# Nanobody design against a cupin domain

The target is an (S)-ureidoglycine aminohydrolase cupin domain-containing protein from Pseudomonadota.

Target sequence: MLPALLNQTAPELQPWGTPEDIGAETLEGPIAVAGLLVLGTPETAISAGYYSATRGRYRVVYPFHEHATVLEGRVTITATATGRSVTYGPGDSWVITRGEELIWSIETDIVRKFYFATTGDL

Starting nanobody, numbered sequentially along the chain: EVQLLESGGGLVQPGGSLRLSCAASGRTDSIRVMGWFRQAPGKGREFVATILWSVGTTYYGDSVKGRFTISRDNSKNTAYLQMNSLRAEDTAVYYCAAAEFVMGGVILDGPKAYWGQGTQVTVSS

This is the structural model for those sequences.
């Protein structure tokens, strides 16, 4: 069992660099991204962990299917195909599927999420 | 258009050490991650270690944690794998890999992953 509680003390995340280091494109920055894997490695089909991004905007095409819950901060995610835009705060969740192109707009100094991801077929 | 050249493999006794090198050439400015994988006879390819190129964050496979250390020299476009306390189970062909981003199993499954030809490591009495 790998709990992530809304009011837990945030674990120390490891630096992952910029959106470009994780296959995304910075639109308004600078943005620092960080993460901590609690299940799997960067190379496993299934992974889970923490991710954070600082204030800014970036574009990403998701390389995996993801369920995530916001733990801290606020992010607006826009689907470029439809223009649909949703703002997520602590306790809010999404499912994003592999191949979706999204714009992340981080509205606070930092946004932090807990996620589960798979590159497997649905 | 990225080429990876491994070196440093060989024969070593149990408990010994080896250092593998992987030099990248070509369009190296696109590399965001480098890593090492290994394949023993009759087994699938196993993740050994990765390093995020810009920031130096590292990840290790469970079977090598505490014994192996990945590092990099960005000025030489080279990744290193220091292998200590070697065991017979470490016998494999070791492959260097690189990719243009690190998310979601990218090296093994990404269309922009690059692979070396491999170097043999043999741990034997």
């Amino acid at each position: 069992m790998l709990p992530a509680l809304l009011n837990q003390t945030a674990p120390e995340l490891q630096p992952w660099g910029t959106p470009e280091d994780i296959g995304a494109e910075t639109l308004e920055g600078p943005i620092a991204v960080a993460g901590l894997l609690v299940l799997g490695t960067p190379e496993t089909a299934i992974s889970a962990g923490y991710y954070s991004a600082t204030r800014g905007r970036y574009r990403v095409v998701y390389p995996f299917h993801e369920h995530a819950t916001v733990l801290e901060g606020r992010v607006t995610i826009t689907a470029t195909a439809t223009g649909r835009s949703v703002t997520y705060g602590p306790g809010d969740s999404w499912v994003i599927t592999r191949g979706e192109e999204l714009i992340w707009s981080i509205e606070t100094d930092i946004v932090r999420k807990f996620y589960f991801a798979t590159t497997g077929d649905l | 258009e990225v080429q990876l050249l491994e070196s440093g493999g060989g024969l070593v006794q149990p408990g010994g050490s080896l250092r593998l090198s992987c030099a990248a050439s070509g369009r190296t400015d696109s590399i965001r991650v480098m890593g090492w994988f290994r394949q023993a006879p009759g087994k699938g390819r196993e993740f050994v270690a990765t390093i995020l190129w810009s920031v130096g964050t590292t990840y290790y496979g469970d079977s090598v944690k505490g014994r192996f250390t990945i590092s990099r020299d960005n000025s030489k476009n080279t990744a290193y794998l220091q292998m200590n306390s070697l065991r017979a189970e470490d016998t494999a062909v070791y492959y260097c890999a690189a990719a243009e981003f690190v998310m979601g199993g990218v090296i093994l499954d990404g269309p922009k992953a690059y692979w070396g030809q491999g170097t043999q490591v043999t741990v034997s009495s």

Every structure and outcome here is a computed prediction, with no laboratory measurement behind it.

Round 1. The changes are R32I/T50I/F101V. In the starting nanobody, Arg32 of CDR1 rests against the target's Glu20 and Asp21, Thr50 of CDR2 grazes Pro42, and Phe101 of CDR3 lies on Ile22. Predicted binding is far weaker, and no reliable pose emerges. Losing both a positive charge beside two acids and a large hydrophobic ring may be responsible.

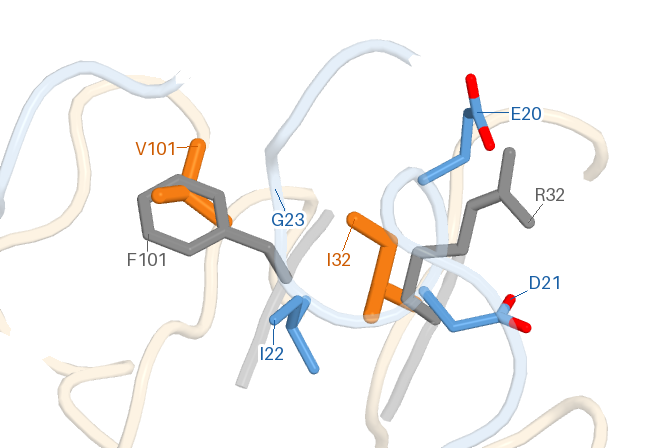
R32I and F101V are shown by target Glu20, Asp21 and Ile22, with old side chains gray, new ones orange and target residues blue. The close-ups each come from a single predicted structure, whose polar contacts are dashed; the description keeps to bonds found in a majority of the models.

Round 2. R32Y/F101S/V102L alters the same arginine and phenylalanine, along with Val102, which brushes the target's Ile22. By the model, this variant is much less likely to bind, and it cannot be placed with confidence. The shared result points tentatively to position 32 or 101, though neither is changed alone.

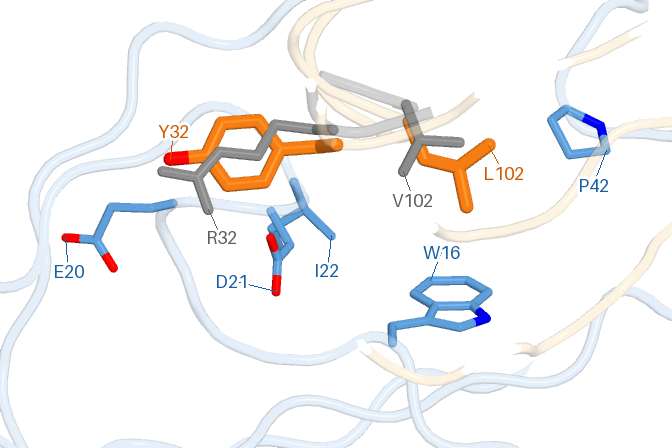
V102L and R32Y are shown with target Trp16, Glu20, Asp21 and Ile22.

Round 3. In Y59R/G105N/L108Y, the CDR2 residue Tyr59 gives up a hydrogen bond to the target's Trp16 and packing against Leu37 and Pro42. In CDR3, Gly105 and Leu108 only skim target Pro42 and Glu43, respectively. Computed binding is about the same, so the parent sequence stands. Arg59 keeps only the Pro42 contact and Tyr108 makes no lasting one, but Asn105 packs against Thr41 and Pro42 and hydrogen-bonds to the backbone of Thr41 and Thr44. Gains at 105 may offset losses at 59.

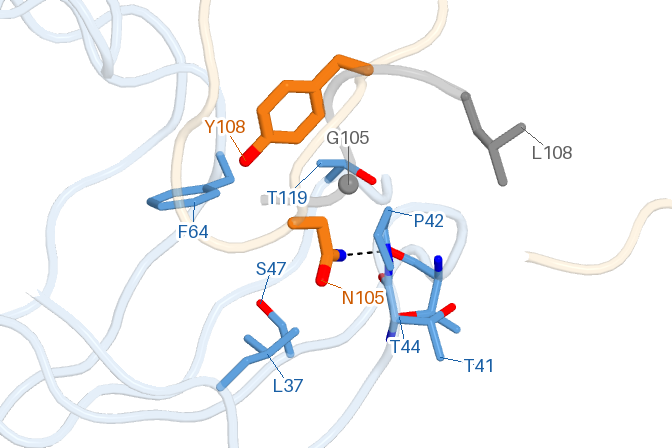
G105N and L108Y are shown near target Thr41, Pro42 and Thr44, with the old binder overlaid on the new pose.

Round 4. T57W replaces a CDR2 threonine that sits against the target's Gln14 and hydrogen-bonds to the backbone of Pro15. This single change is predicted to destabilize the complex severely, leaving no dependable pose. Tryptophan lacks the hydroxyl and is probably too bulky for a site so close to the target's strand.

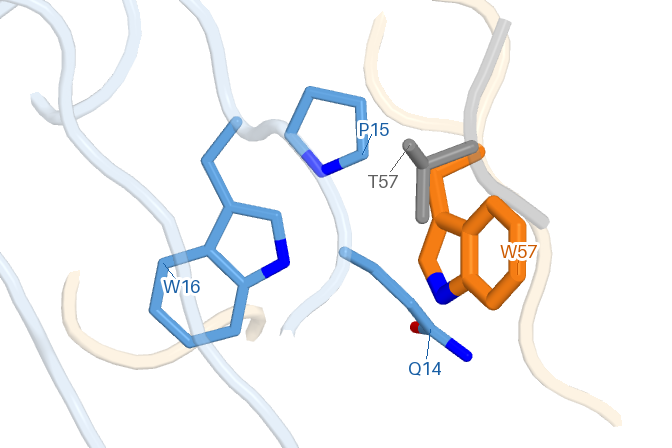
T57W is shown beside target Gln14, Pro15 and Trp16.

Round 5. S30D/W53R/V106I changes Ser30 in CDR1 and Trp53 in CDR2, neither in steady contact with the target, and Val106 in CDR3, which lightly touches target Pro42. Predicted binding is far stronger, and the variant becomes the parent sequence. Ile106 packs against Pro42 and forms a backbone-to-backbone hydrogen bond with it, while Asp30 and Arg53 make no persistent contact. The larger hydrophobic side chain may seat the loop better, but indirect help from the other two changes cannot be excluded.

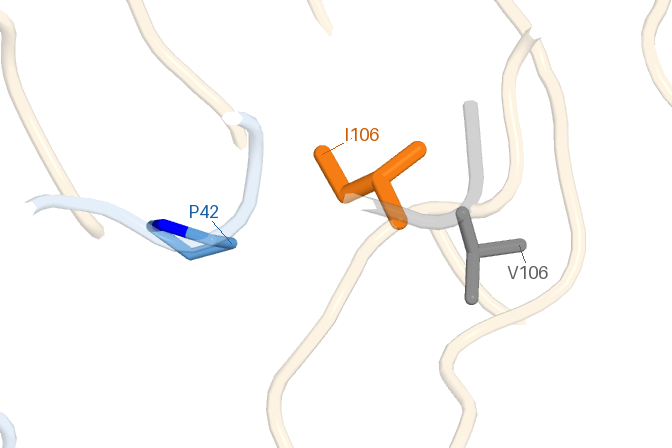
V106I is shown with target Pro42.

Round 6. G104Q/G105E/I106M rewrites three consecutive CDR3 residues. Both glycines skim the target's Pro42, Gly104 also brushes Trp16 and Leu37, and Ile106 holds the Pro42 contacts just described. Computed binding goes down sharply, and the pose shifts. Gln104 takes over the backbone bond to Pro42 and reaches Phe64 and Thr119, Glu105 meets Ala45, and Met106 merely grazes Glu43. The binder gains some contacts around target residues 20 to 23, but its Phe101 leaves Trp16, Val102 leaves Pro63, and Met103 loses a backbone bond to Ile22. Side chains in place of the glycines may force the loop into a poorer fit.

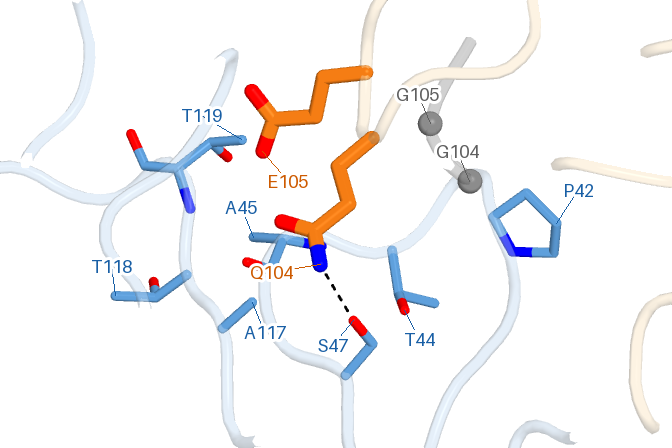
G104Q and G105E are shown near target Pro42, Ala45 and Thr119, with the old binder overlaid on the new pose.

Round 7. The changes are R32N/V55A/Y59P. In the parent sequence, Arg32 forms a salt bridge with the target's Asp21, Val55 of CDR2 covers Pro15 and Trp16, and Tyr59 contacts Trp16, Leu37 and Pro42. The variant is greatly inferior by the score. Asn32 still touches Asp21 and bonds to its backbone, but Ala55 loses steady contact and Pro59 retains only Leu37. The binder's Ser54 and Thr57 also lose their hydrogen bonds. Smaller side chains and a proline probably loosen CDR2, which new contacts, including a salt bridge from Arg53 to Asp21, do not make up for.

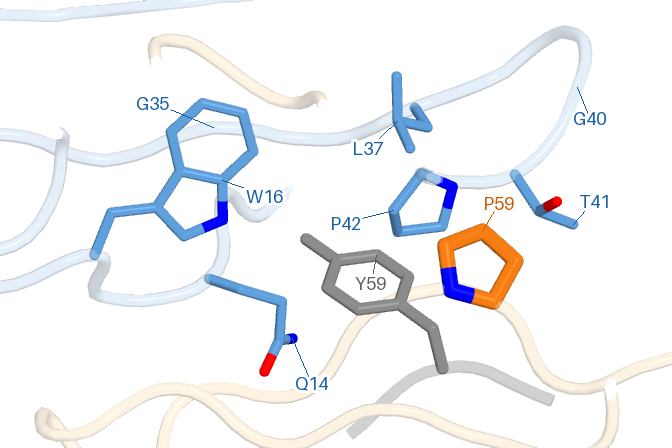
Y59P is shown with target Trp16, Leu37 and Pro42.

Round 8. G105S adds a small polar side chain where the CDR3 glycine just reaches the target's Pro42. Predicted binding is stronger, and the change enters the parent sequence. Ser105 touches Pro42 and Phe64 only lightly, so contacts do little to explain the gain. Serine may restrain the loop, and the result shows that position 105 need not be glycine.

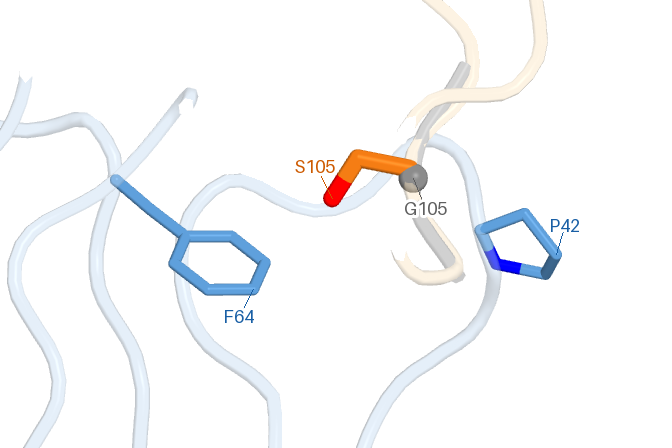
G105S is shown with target Pro42 and Phe64.

Round 9. T50S/V102I/G104Q alters Thr50, which grazes the target's Pro42, Val102, which rests on Pro63, and Gly104, which skims Trp16 and Pro42. The model finds the variant far less likely to bind, and the pose moves. Ser50 brushes Glu43, while Ile102 switches to Trp16, Asp21 and Ile22. Gln104 hydrogen-bonds to Pro42, Thr44 and Ser47 and packs against Phe64 and Thr119. However, the binder's Phe101 leaves Trp16 and Pro42, and its framework Phe37 leaves Glu43. Both Gln104 variants shift the pose, suggesting that this side chain makes its many contacts at the expense of a better arrangement.

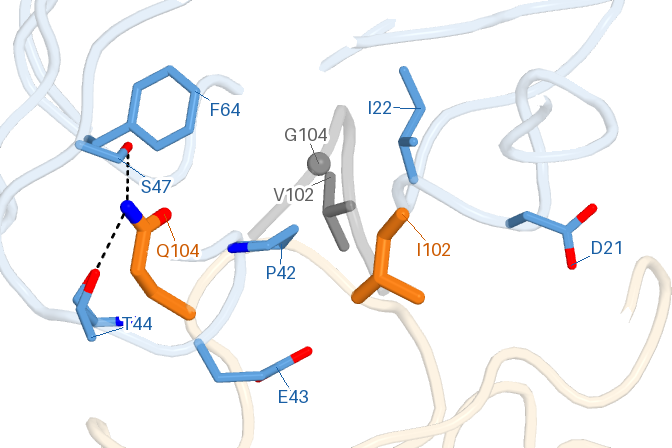
V102I and G104Q are shown near target Ile22, Pro42, Thr44 and Phe64, with the old binder overlaid on the new pose.

Round 10. The changes are S54D/V55E/F101G. Ser54 of CDR2 hydrogen-bonds to the target's Asp21, and Val55 lies on Pro15 and Trp16. Phe101 contacts Trp16, Ile22 and Pro42, with a backbone bond to Gly23. Computed binding falls steeply, and no trustworthy pose is found. Two added acids may be repelled by the region around Asp21, while glycine removes a ring that links three hydrophobic target residues.

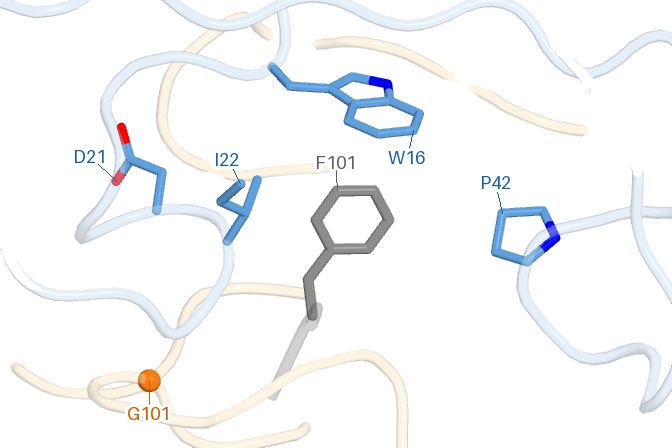
F101G is shown among target Trp16, Ile22 and Pro42, with the variant overlaid on the earlier design's pose.

Round 11. R32H/L52I/V55M replaces the arginine paired with the target's Asp21 and two CDR2 residues, Leu52 against Trp16 and Val55 against Pro15 and Trp16. Predicted binding is weaker. Ile52 keeps Trp16, and Met55 retains both contacts and adds Gly17. His32 touches Asp21 and bonds to the Glu20 backbone, but forms no salt bridge. With the packing largely preserved, the loss may come from exchanging a positive charge for mostly neutral histidine.

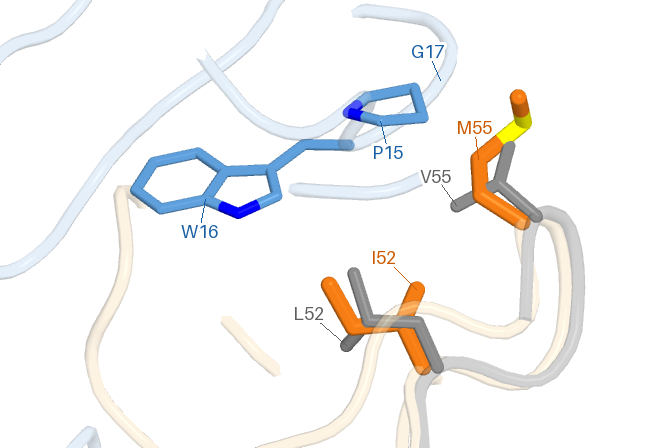
V55M and L52I are shown with target Pro15, Trp16 and Gly17.

Round 12. T50Q/S105V/I107F changes three residues with only glancing target contacts: Thr50 at Pro42, Ser105 at Pro42 and Phe64, and Ile107 of CDR3 at Pro63. The combination is predicted to destabilize the complex greatly. Gln50 and Phe107 now pack against Pro42 and Pro63, respectively, while Val105 just brushes Pro42. Meanwhile, the binder's Val55 loses Pro15, Phe101 loses Pro42, and Met103 loses Pro63. The added bulk seems to displace established contacts.

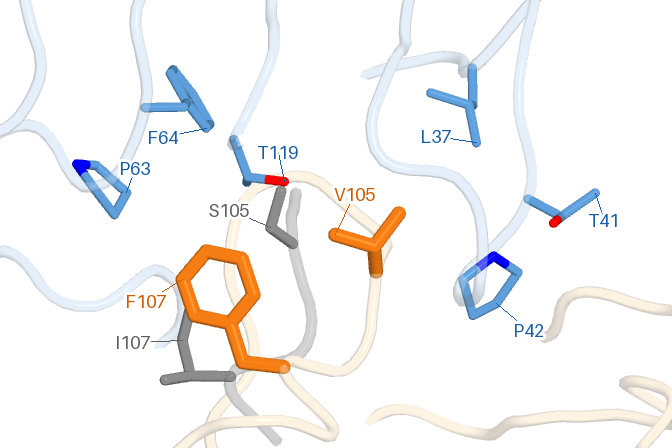
S105V and I107F are shown with target Pro42, Pro63 and Phe64.

Round 13. L52P/Y59R/V102I changes Leu52 and Tyr59, which both meet the target's Trp16, and Val102, which lies against Pro63. Predicted binding is much weaker, with no convincing pose. Proline may distort CDR2. Arg59 was tolerated in round 3, but there it came with Asn105, which may have compensated for it.

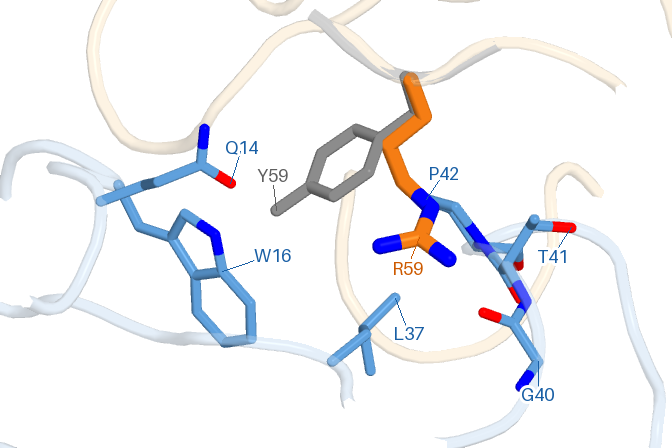
Y59R is shown near target Trp16, Leu37 and Pro42, with the variant overlaid on the earlier design's pose.

Round 14. In L52E/T57N/G104P, the outgoing residues are Leu52 on the target's Trp16, Thr57 at Gln14 and Pro15, and Gly104 close to Trp16 and Pro42. The variant is far inferior by the score and has no well-defined pose. Each change is a plausible cause: glutamate puts charge against an aromatic ring, asparagine alters the hydrogen-bond geometry, and proline restricts a backbone that may need glycine's freedom.

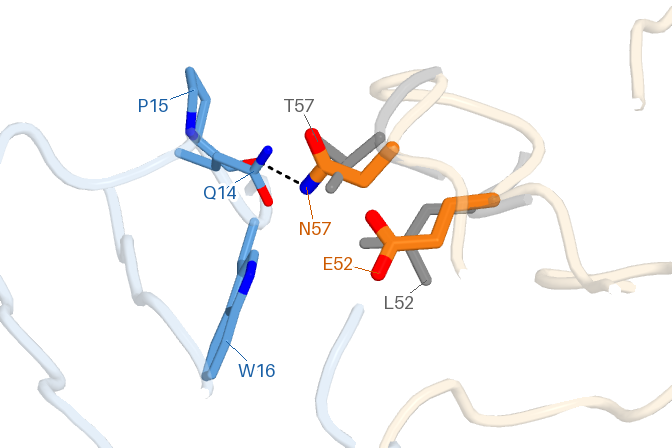
T57N and L52E are shown with target Gln14, Pro15 and Trp16.

Round 15. R32K/V55T/S105R replaces Arg32, salt-bridged to the target's Asp21, Val55, packed on Pro15 and Trp16, and Ser105, lightly touching Pro42 and Phe64. Computed binding goes up, and the variant becomes the parent sequence. Thr55 preserves valine's shape and packing while adding a hydrogen bond to the Pro15 backbone. Arg105 bonds to the Thr44 backbone and rests on Thr119. Lys32 stays against Asp21 without a salt bridge, and the binder's Ser54 loses its bond to Asp21. The new bonds to the target backbone may outweigh these losses, although no single change can be credited.

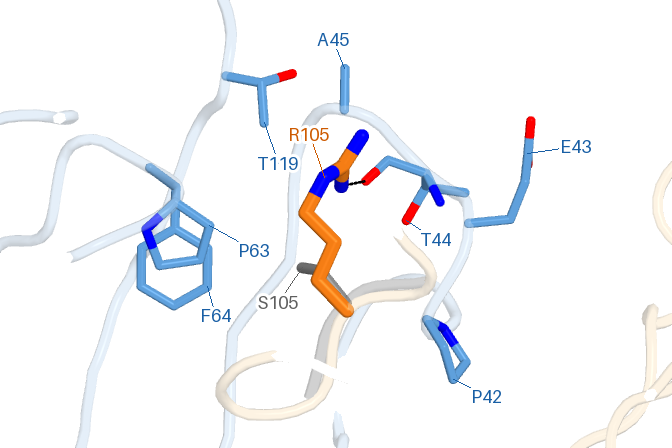
S105R is shown with target Pro42, Thr44, Phe64 and Thr119.

The best design overall is the round 15 variant, carrying S30D/R32K/W53R/V55T/S105R/V106I. Its modelled interface is confident, and its predicted binding is far stronger than that of the starting nanobody.

Final sequence: EVQLLESGGGLVQPGGSLRLSCAASGRTDDIKVMGWFRQAPGKGREFVATILRSTGTTYYGDSVKGRFTISRDNSKNTAYLQMNSLRAEDTAVYYCAAAEFVMGRIILDGPKAYWGQGTQVTVSS

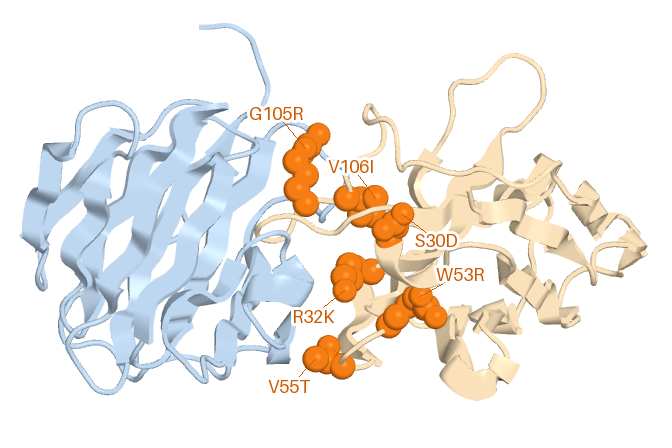
The final complex is shown with the target pale blue, the binder pale orange, and side chains that differ from the start as orange spheres.

The predictions favor a binder that covers the target's Trp16, Ile22, Pro42 and Pro63 with hydrophobic side chains and hydrogen-bonds to the nearby backbone. In CDR2, this means Leu52 and Tyr59 around Trp16, with small hydroxyl-bearing threonines at 55 and 57 facing Pro15. In CDR3, it means an aromatic ring at 101, Val102 on Pro63, Met103 against Val60, Tyr62, Pro63 and Phe64, glycine at 104, and isoleucine at 106 on Pro42. Position 105 accepts serine or arginine, the latter reaching the Thr44 backbone. A positive residue at 32 appears to suit the target's Asp21, even without a salt bridge. The final model also keeps the binder's framework Phe37 and Phe47 against Glu43 and pairs its Asp109 with target Arg98.

The clearest thing to avoid is a bulky residue such as tryptophan at 57. Evidence from combined changes also argues against shrinking Phe101, replacing Gly104, removing the charge at 32, and putting prolines or acids at the contacting positions of CDR2. Extra contacts are a poor trade in these predictions when they displace those already holding CDR3 in place.